Target: DUF1641 domain-containing protein from Syntrophobacteraceae

Target sequence: MAEIKSTLDLVMERTRNLTLTEEEKREQALSEFRDNLKGLLQKYQDKILTVEQFKRELHSLKESSTASDNTTVIRLIAGRLDPDRDNHMLLTLLSDVCSLDVHGIISILEDYRKHLESAAHDIMAGMVKALSTKGISGTAVVPNLDASPEWPKAQIEGRKRFEAMLDREIRRLSSIT

Starting minibinder: MSIPYSRAYAEKMEKRVRKLIKKAKKGDEEARRELEELYEQAKDYPNFRMDDVLEILRRFLSR

All structures and outcomes here are computed, not measured, with each effect judged by comparing the scores of predicted interfaces.

## Mutant 1

Problem: In the starting binder, Pro4 grazes target Glu163, Arg7 lies against the like-charged target Arg80, Asp52 forms salt bridges with target Arg34 and Arg75, and Ile56 has no lasting contact. What does p.Pro4Ser + p.Arg7Glu + p.Asp52Ser + p.Ile56Met do?

Solution: The score is about level, so the start remains the running best. The pose shifts: Glu7 pairs with target Arg80, Ser52 only brushes target Arg34, and Ser4 and Met56 make no lasting contact. Gained and lost salt bridges may cancel.

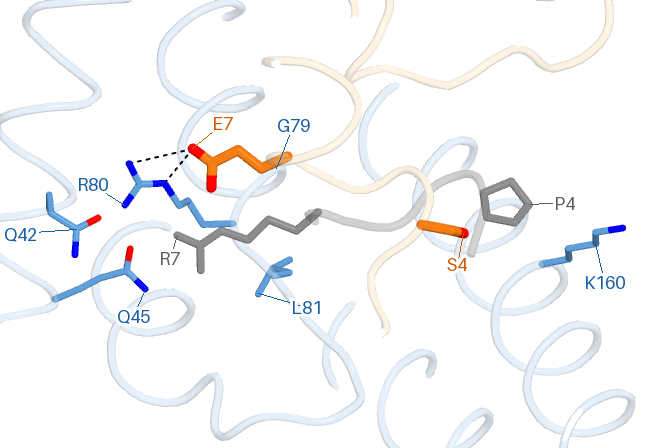
Binder edits p.Arg7Glu + p.Pro4Ser near target Gly79, Arg80 and Lys160, with old side chains gray, new ones orange and target residues blue. Here and below, any dashes link polar atoms that lie close in one sampled model; the discussion ignores those that don't recur across predictions.

## Mutant 2

Problem: Binder Arg7, in helix 1, meets target Arg80, while Arg59, in helix 3, rests on target Glu27. How does p.Arg7Leu + p.Arg59Thr fare?

Solution: It is superior by the score and becomes the running best. Leu7 lies against target Arg80, Thr59 touches target Glu23, and binder Arg18 gains a salt bridge to target Glu27. Relief of charge repulsion may help, but neither edit is tested alone.

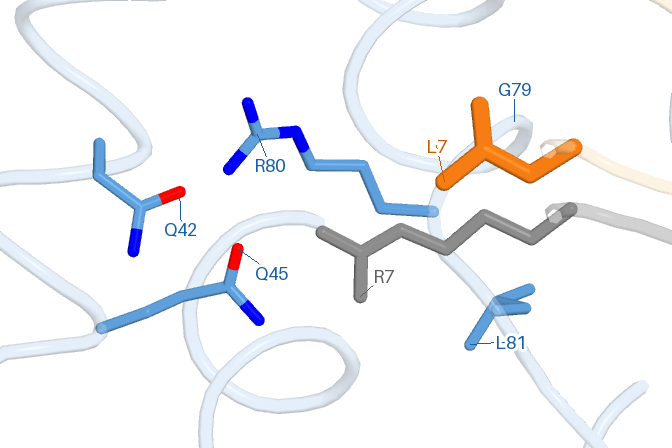
Binder edit p.Arg7Leu near target Gly79, Arg80 and Leu81.

## Mutant 3

Problem: Binder Phe48, in a loop, nestles among target Arg75, Ala78, Gly79, Leu166, Asp167 and Ile170. Binder Arg49 pairs with target Glu163, Ile56 skims target Glu27 and Arg34, and Arg63 contacts target Leu20 and Glu24. What follows from p.Phe48Trp + p.Arg49Gln + p.Ile56Leu + p.Arg63Met?

Solution: The mutant is far inferior by the score, with no reliable placement on the target. Crowding by tryptophan or the loss of charges could be responsible; the edits cannot be separated.

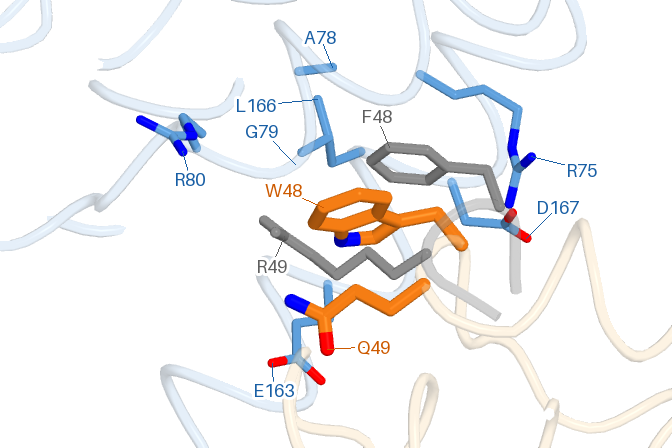
Binder edits p.Phe48Trp + p.Arg49Gln near target Arg75, Gly79, Glu163 and Leu166.

## Mutant 4

Problem: Besides pairing with target Glu163, binder Arg49 in helix 3 hydrogen-bonds to the backbone of target Gly79 and Leu81. What happens with p.Arg49Lys?

Solution: The score hardly moves, and the running best stands. Lys49 loses the backbone bonds but still touches target Gly79 and pairs with Glu163, suggesting that the charge matters more than those bonds.

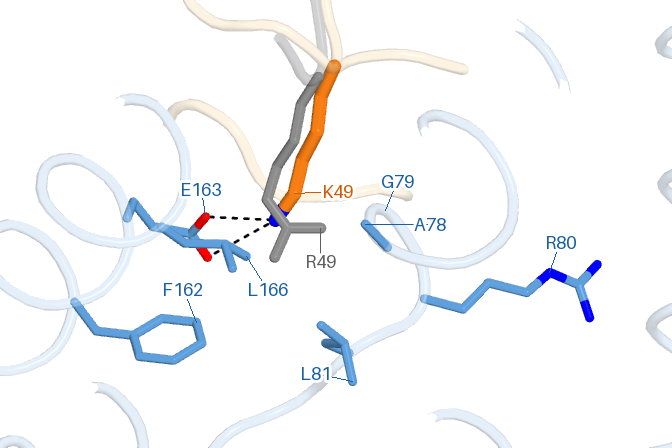
Binder edit p.Arg49Lys near target Gly79, Leu81 and Glu163.

## Mutant 5

Problem: The ring of binder Phe48 sits in a largely nonpolar pocket that includes target Ala78, Leu166 and Ile170. What is the effect of p.Phe48His?

Solution: By the score it is far inferior, and the predicted docking becomes uncertain. This single edit marks Phe48 as an anchor: the smaller, polar histidine probably cannot replace its hydrophobic packing.

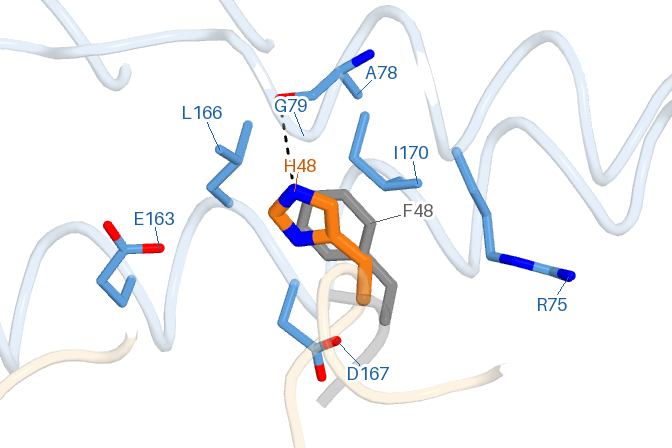
Binder edit p.Phe48His near target Ala78, Leu166 and Ile170.

## Mutant 6

Problem: Binder Phe48 occupies that pocket, and the terminal Arg63 pairs with target Glu24. How does p.Phe48Ala + p.Arg63Asp compare?

Solution: This pair is far inferior by the score and yields no dependable pose. Alanine would leave the pocket mostly empty, and aspartate could repel target Glu24; either may contribute.

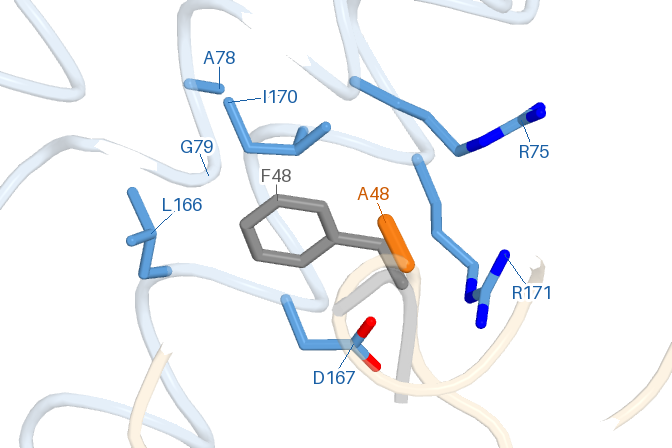
Binder edit p.Phe48Ala, overlaid on the earlier design's pose, near target Ala78, Leu166 and Ile170.

## Mutant 7

Problem: Binder Leu7 touches target Arg80, and Asp52 in helix 3 bridges target Arg34 and Arg75. What comes of p.Leu7Phe + p.Asp52Glu?

Solution: The two designs score about alike, so neither edit is kept. Phe7 additionally reaches target Gly79, while Glu52 keeps only the Arg75 bridge. Extra packing may offset the lost pairing.

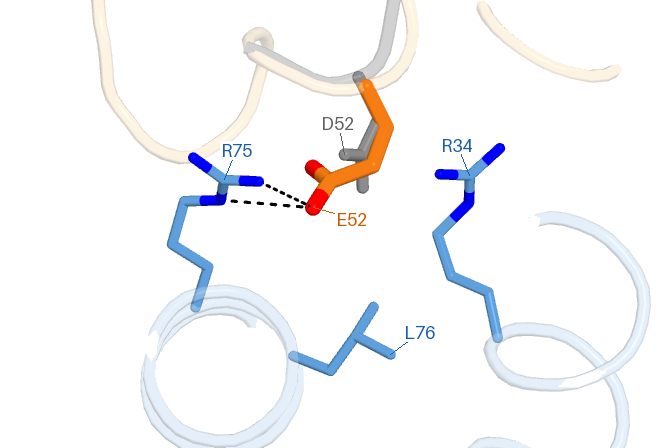
Binder edit p.Asp52Glu near target Arg34, Arg75 and Leu76.

## Mutant 8

Problem: Binder Glu55, in helix 3, makes only glancing contact with target Glu27. What does p.Glu55Met bring?

Solution: It is comparable by the score and is not retained. Met55 settles against target Leu30, a chemically suitable partner, but the contacts do not explain why this brings no gain.

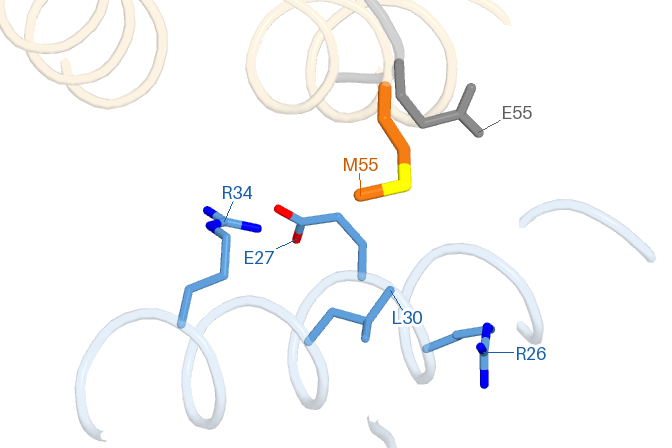
Binder edit p.Glu55Met near target Glu27, Leu30 and Arg34.

## Mutant 9

Problem: Binder Asp52 pairs with both Arg34 and Arg75 of the target. How does p.Asp52Glu do alone?

Solution: The result is inferior by the score. Glu52 still touches target Arg34 but pairs with Lys38 instead, while binder Asp51 picks up target Arg75. The longer acid may fit the arginines less well, with no new packing to compensate.

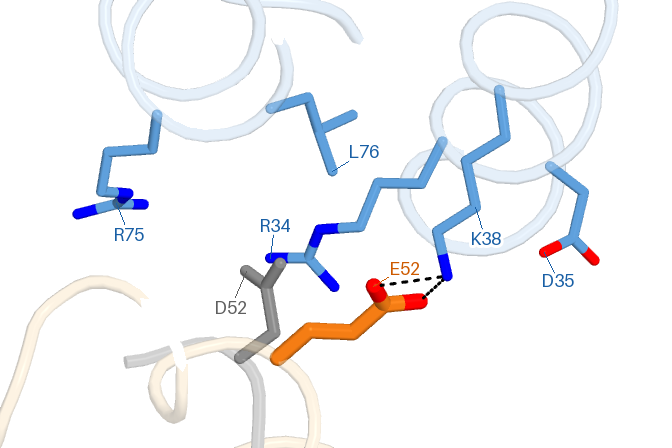
Binder edit p.Asp52Glu near target Arg34, Lys38 and Arg75.

## Mutant 10

Problem: Binder Arg49 sits beside target Gly79 and forms a salt bridge with Glu163. What results from p.Arg49Glu?

Solution: The score rates it far inferior, and no trustworthy complex emerges. Glutamate would face target Glu163 with a like charge. Since lysine is tolerated, this site appears to want a positive side chain.

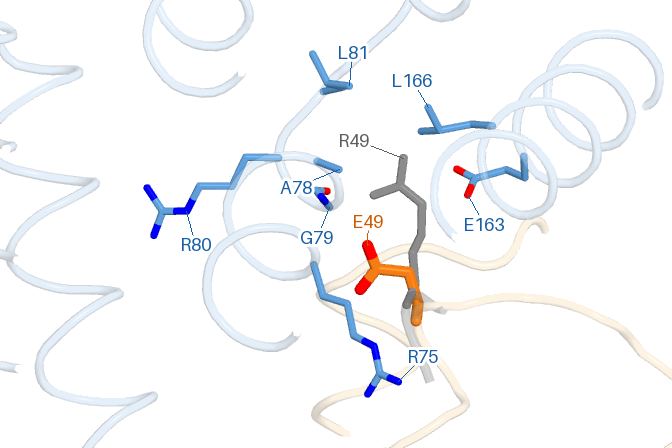
Binder edit p.Arg49Glu near target Gly79, Leu81 and Glu163.

## Mutant 11

Problem: Binder Phe48 fills the pocket by target Leu166, and Arg49 pairs with target Glu163. Where does p.Phe48Glu + p.Arg49Leu land?

Solution: Far inferior by the score, it cannot be positioned with confidence. Burying an acid near target Asp167 and removing the partner of Glu163 are both plausible causes.

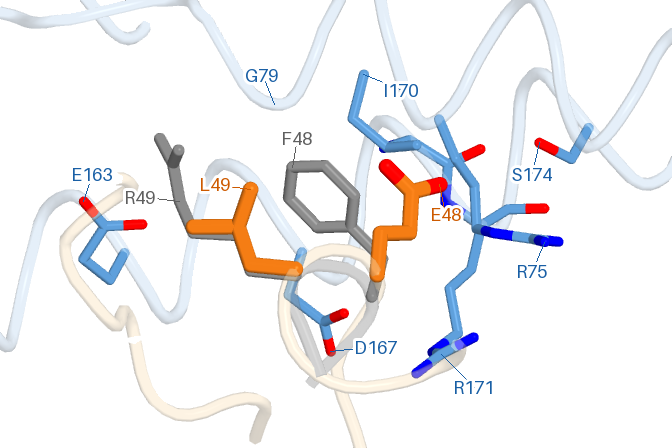
Binder edits p.Phe48Glu + p.Arg49Leu, overlaid on the earlier design's pose, near target Arg75, Glu163 and Asp167.

## Mutant 12

Problem: Binder Asp52 lies against target Arg34 and is salt-bridged to it and to Arg75. What does p.Asp52Tyr do?

Solution: This mutant is superior by the score and takes over as the running best. Tyr52 spreads across target Leu30 and Arg34, binder Asp51 pairs with target Arg75, and binder Arg18 switches from target Glu27 to Asp35. The ring's packing against leucine and arginine probably outweighs the surrendered bridges.

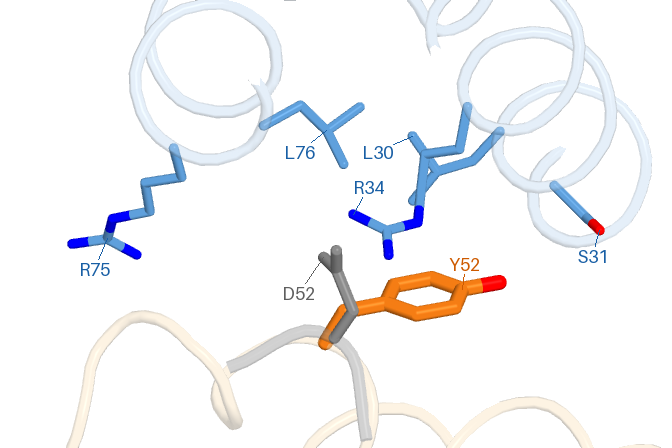
Binder edit p.Asp52Tyr near target Leu30, Arg34 and Arg75.

## Mutant 13

Problem: Binder Glu14, in helix 1, pairs with target Arg34 and Lys38, though it also lies near Asp35. How does p.Glu14Lys perform?

Solution: It proves far inferior by the score. Lys14 loses both bridges and confronts the positive target Lys38, which binder Glu11 now engages. Turning attraction into repulsion is the likely cost.

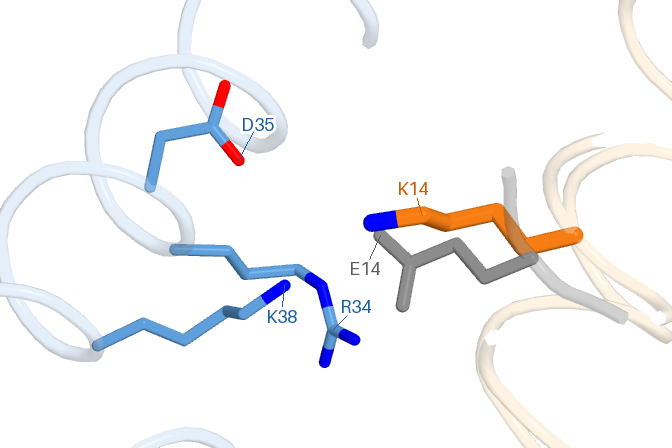
Binder edit p.Glu14Lys near target Arg34, Asp35 and Lys38.

## Mutant 14

Problem: Binder Ile3, in a loop, and Ala42, in helix 2, have no lasting target contact. Binder Arg18 engages target Ser31 and Asp35, and Arg49 pairs with target Glu163. What about p.Ile3Lys + p.Arg18Lys + p.Ala42Leu + p.Arg49Lys?

Solution: The combination is superior by the score, and all four edits enter the running best. Lys3 pairs with target Asp82 and leans on the like-charged Arg159. Lys18 keeps only target Ser31, Lys49 keeps target Glu163, and Leu42 stays clear. Binder Lys25 also pairs with target Glu24. The new salt bridges may help, but no single edit can be credited.

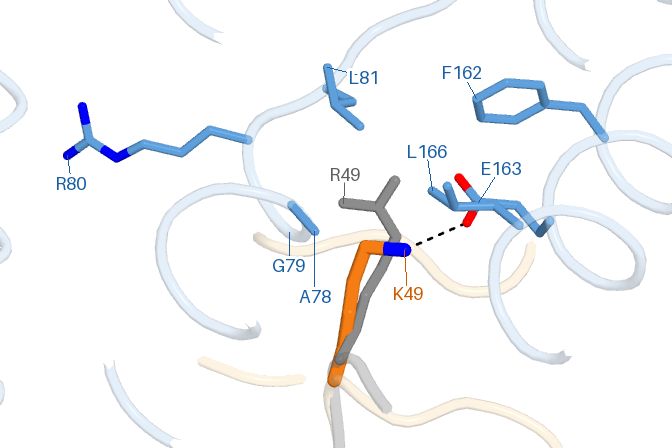
Binder edit p.Arg49Lys near target Gly79, Leu81 and Glu163.

## Mutant 15

Problem: Binder Tyr52 now covers target Glu27, Leu30 and Arg34 and hydrogen-bonds to Glu27. What happens with p.Tyr52Asp?

Solution: The reversion is inferior by the score, so tyrosine stays. Asp52 regains its bridges to target Arg34 and Arg75 but gives up Glu27 and Leu30, again suggesting that broad packing is worth more here.

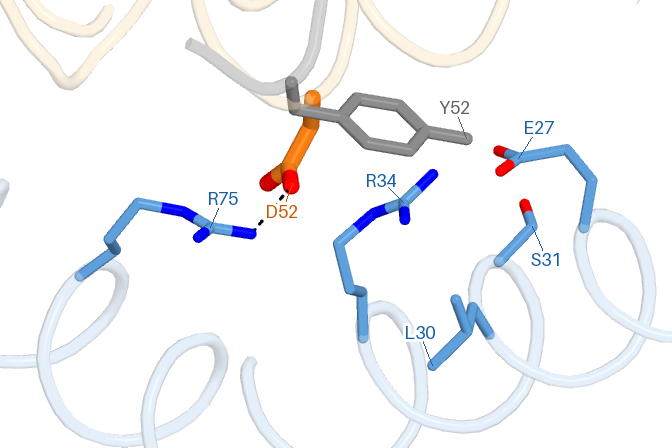
Binder edit p.Tyr52Asp near target Glu27, Leu30, Arg34 and Arg75.

## Mutant 16

Problem: Binder Lys3 pairs with target Asp82, Glu14 with target Arg34 and Lys38, and Lys49 with target Glu163, while Tyr52 covers target Leu30. How does p.Lys3Arg + p.Glu14Tyr + p.Lys49Glu + p.Tyr52Asn fare?

Solution: No credible pose is found, and the mutant is far inferior by the score. Glu49 has a similar effect alone in an earlier design and may suffice; the other edits' shares are unknown.

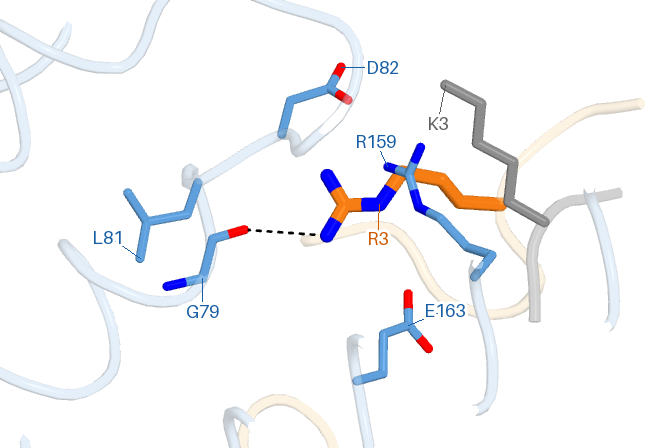
Binder edit p.Lys3Arg near target Asp82, Arg159 and Glu163.

## Mutant 17

Problem: Binder Tyr9, in helix 1, has no persistent contact with the target. What does p.Tyr9Phe change?

Solution: The score is essentially unchanged, and the edit is not kept. Phe9 also stays off the target, so the hydroxyl probably matters little to the interface.

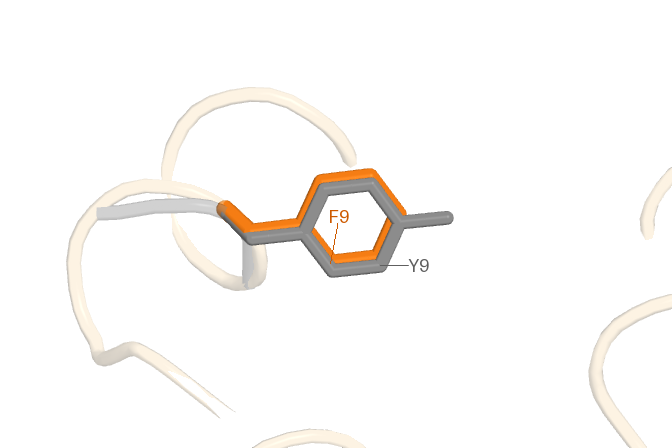
Binder edit p.Tyr9Phe, with no target residue near enough to draw.

## The overall best

Mutant 14 is the overall best, far superior to the start by the score and with a confidently predicted interface. It carries p.Ile3Lys + p.Arg7Leu + p.Arg18Lys + p.Ala42Leu + p.Arg49Lys + p.Asp52Tyr + p.Arg59Thr.

Final sequence: MSKPYSLAYAEKMEKRVKKLIKKAKKGDEEARRELEELYEQLKDYPNFKMDYVLEILRTFLSR

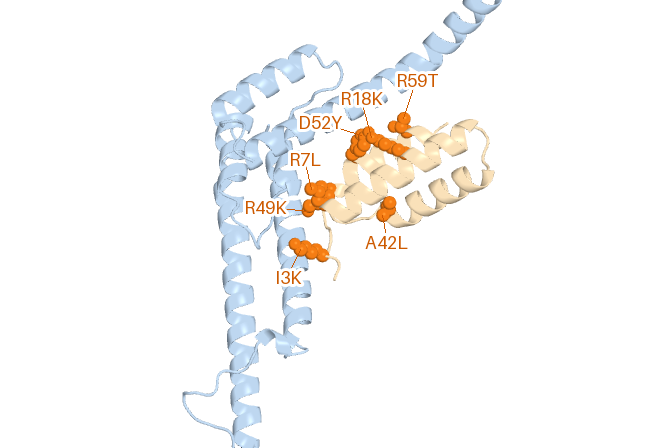
The final complex, with the target pale blue, the binder pale orange and side chains that differ from the start as orange spheres.

## What this target wants

The predictions favor four features of the binder: phenylalanine at 48, in the pocket by target Ala78, Leu166 and Ile170; lysine or arginine at 49, facing target Glu163; tyrosine at 52, across target Leu30 and Arg34; and glutamate at 14, paired with target Arg34 and Lys38.

Binder Asp51 pairs with target Arg75 and Arg171 but is never varied. Binder Leu7 against target Arg80 and Lys3 beside target Asp82 belong to superior designs, though only alongside other edits.

The predictions argue against reversing the charge at binder positions 14 or 49 and against returning to an acid at 52. They also favor leaving Phe48 alone: histidine there is enough to unsettle the modelled complex, and every mutant that replaces it is far inferior by the score.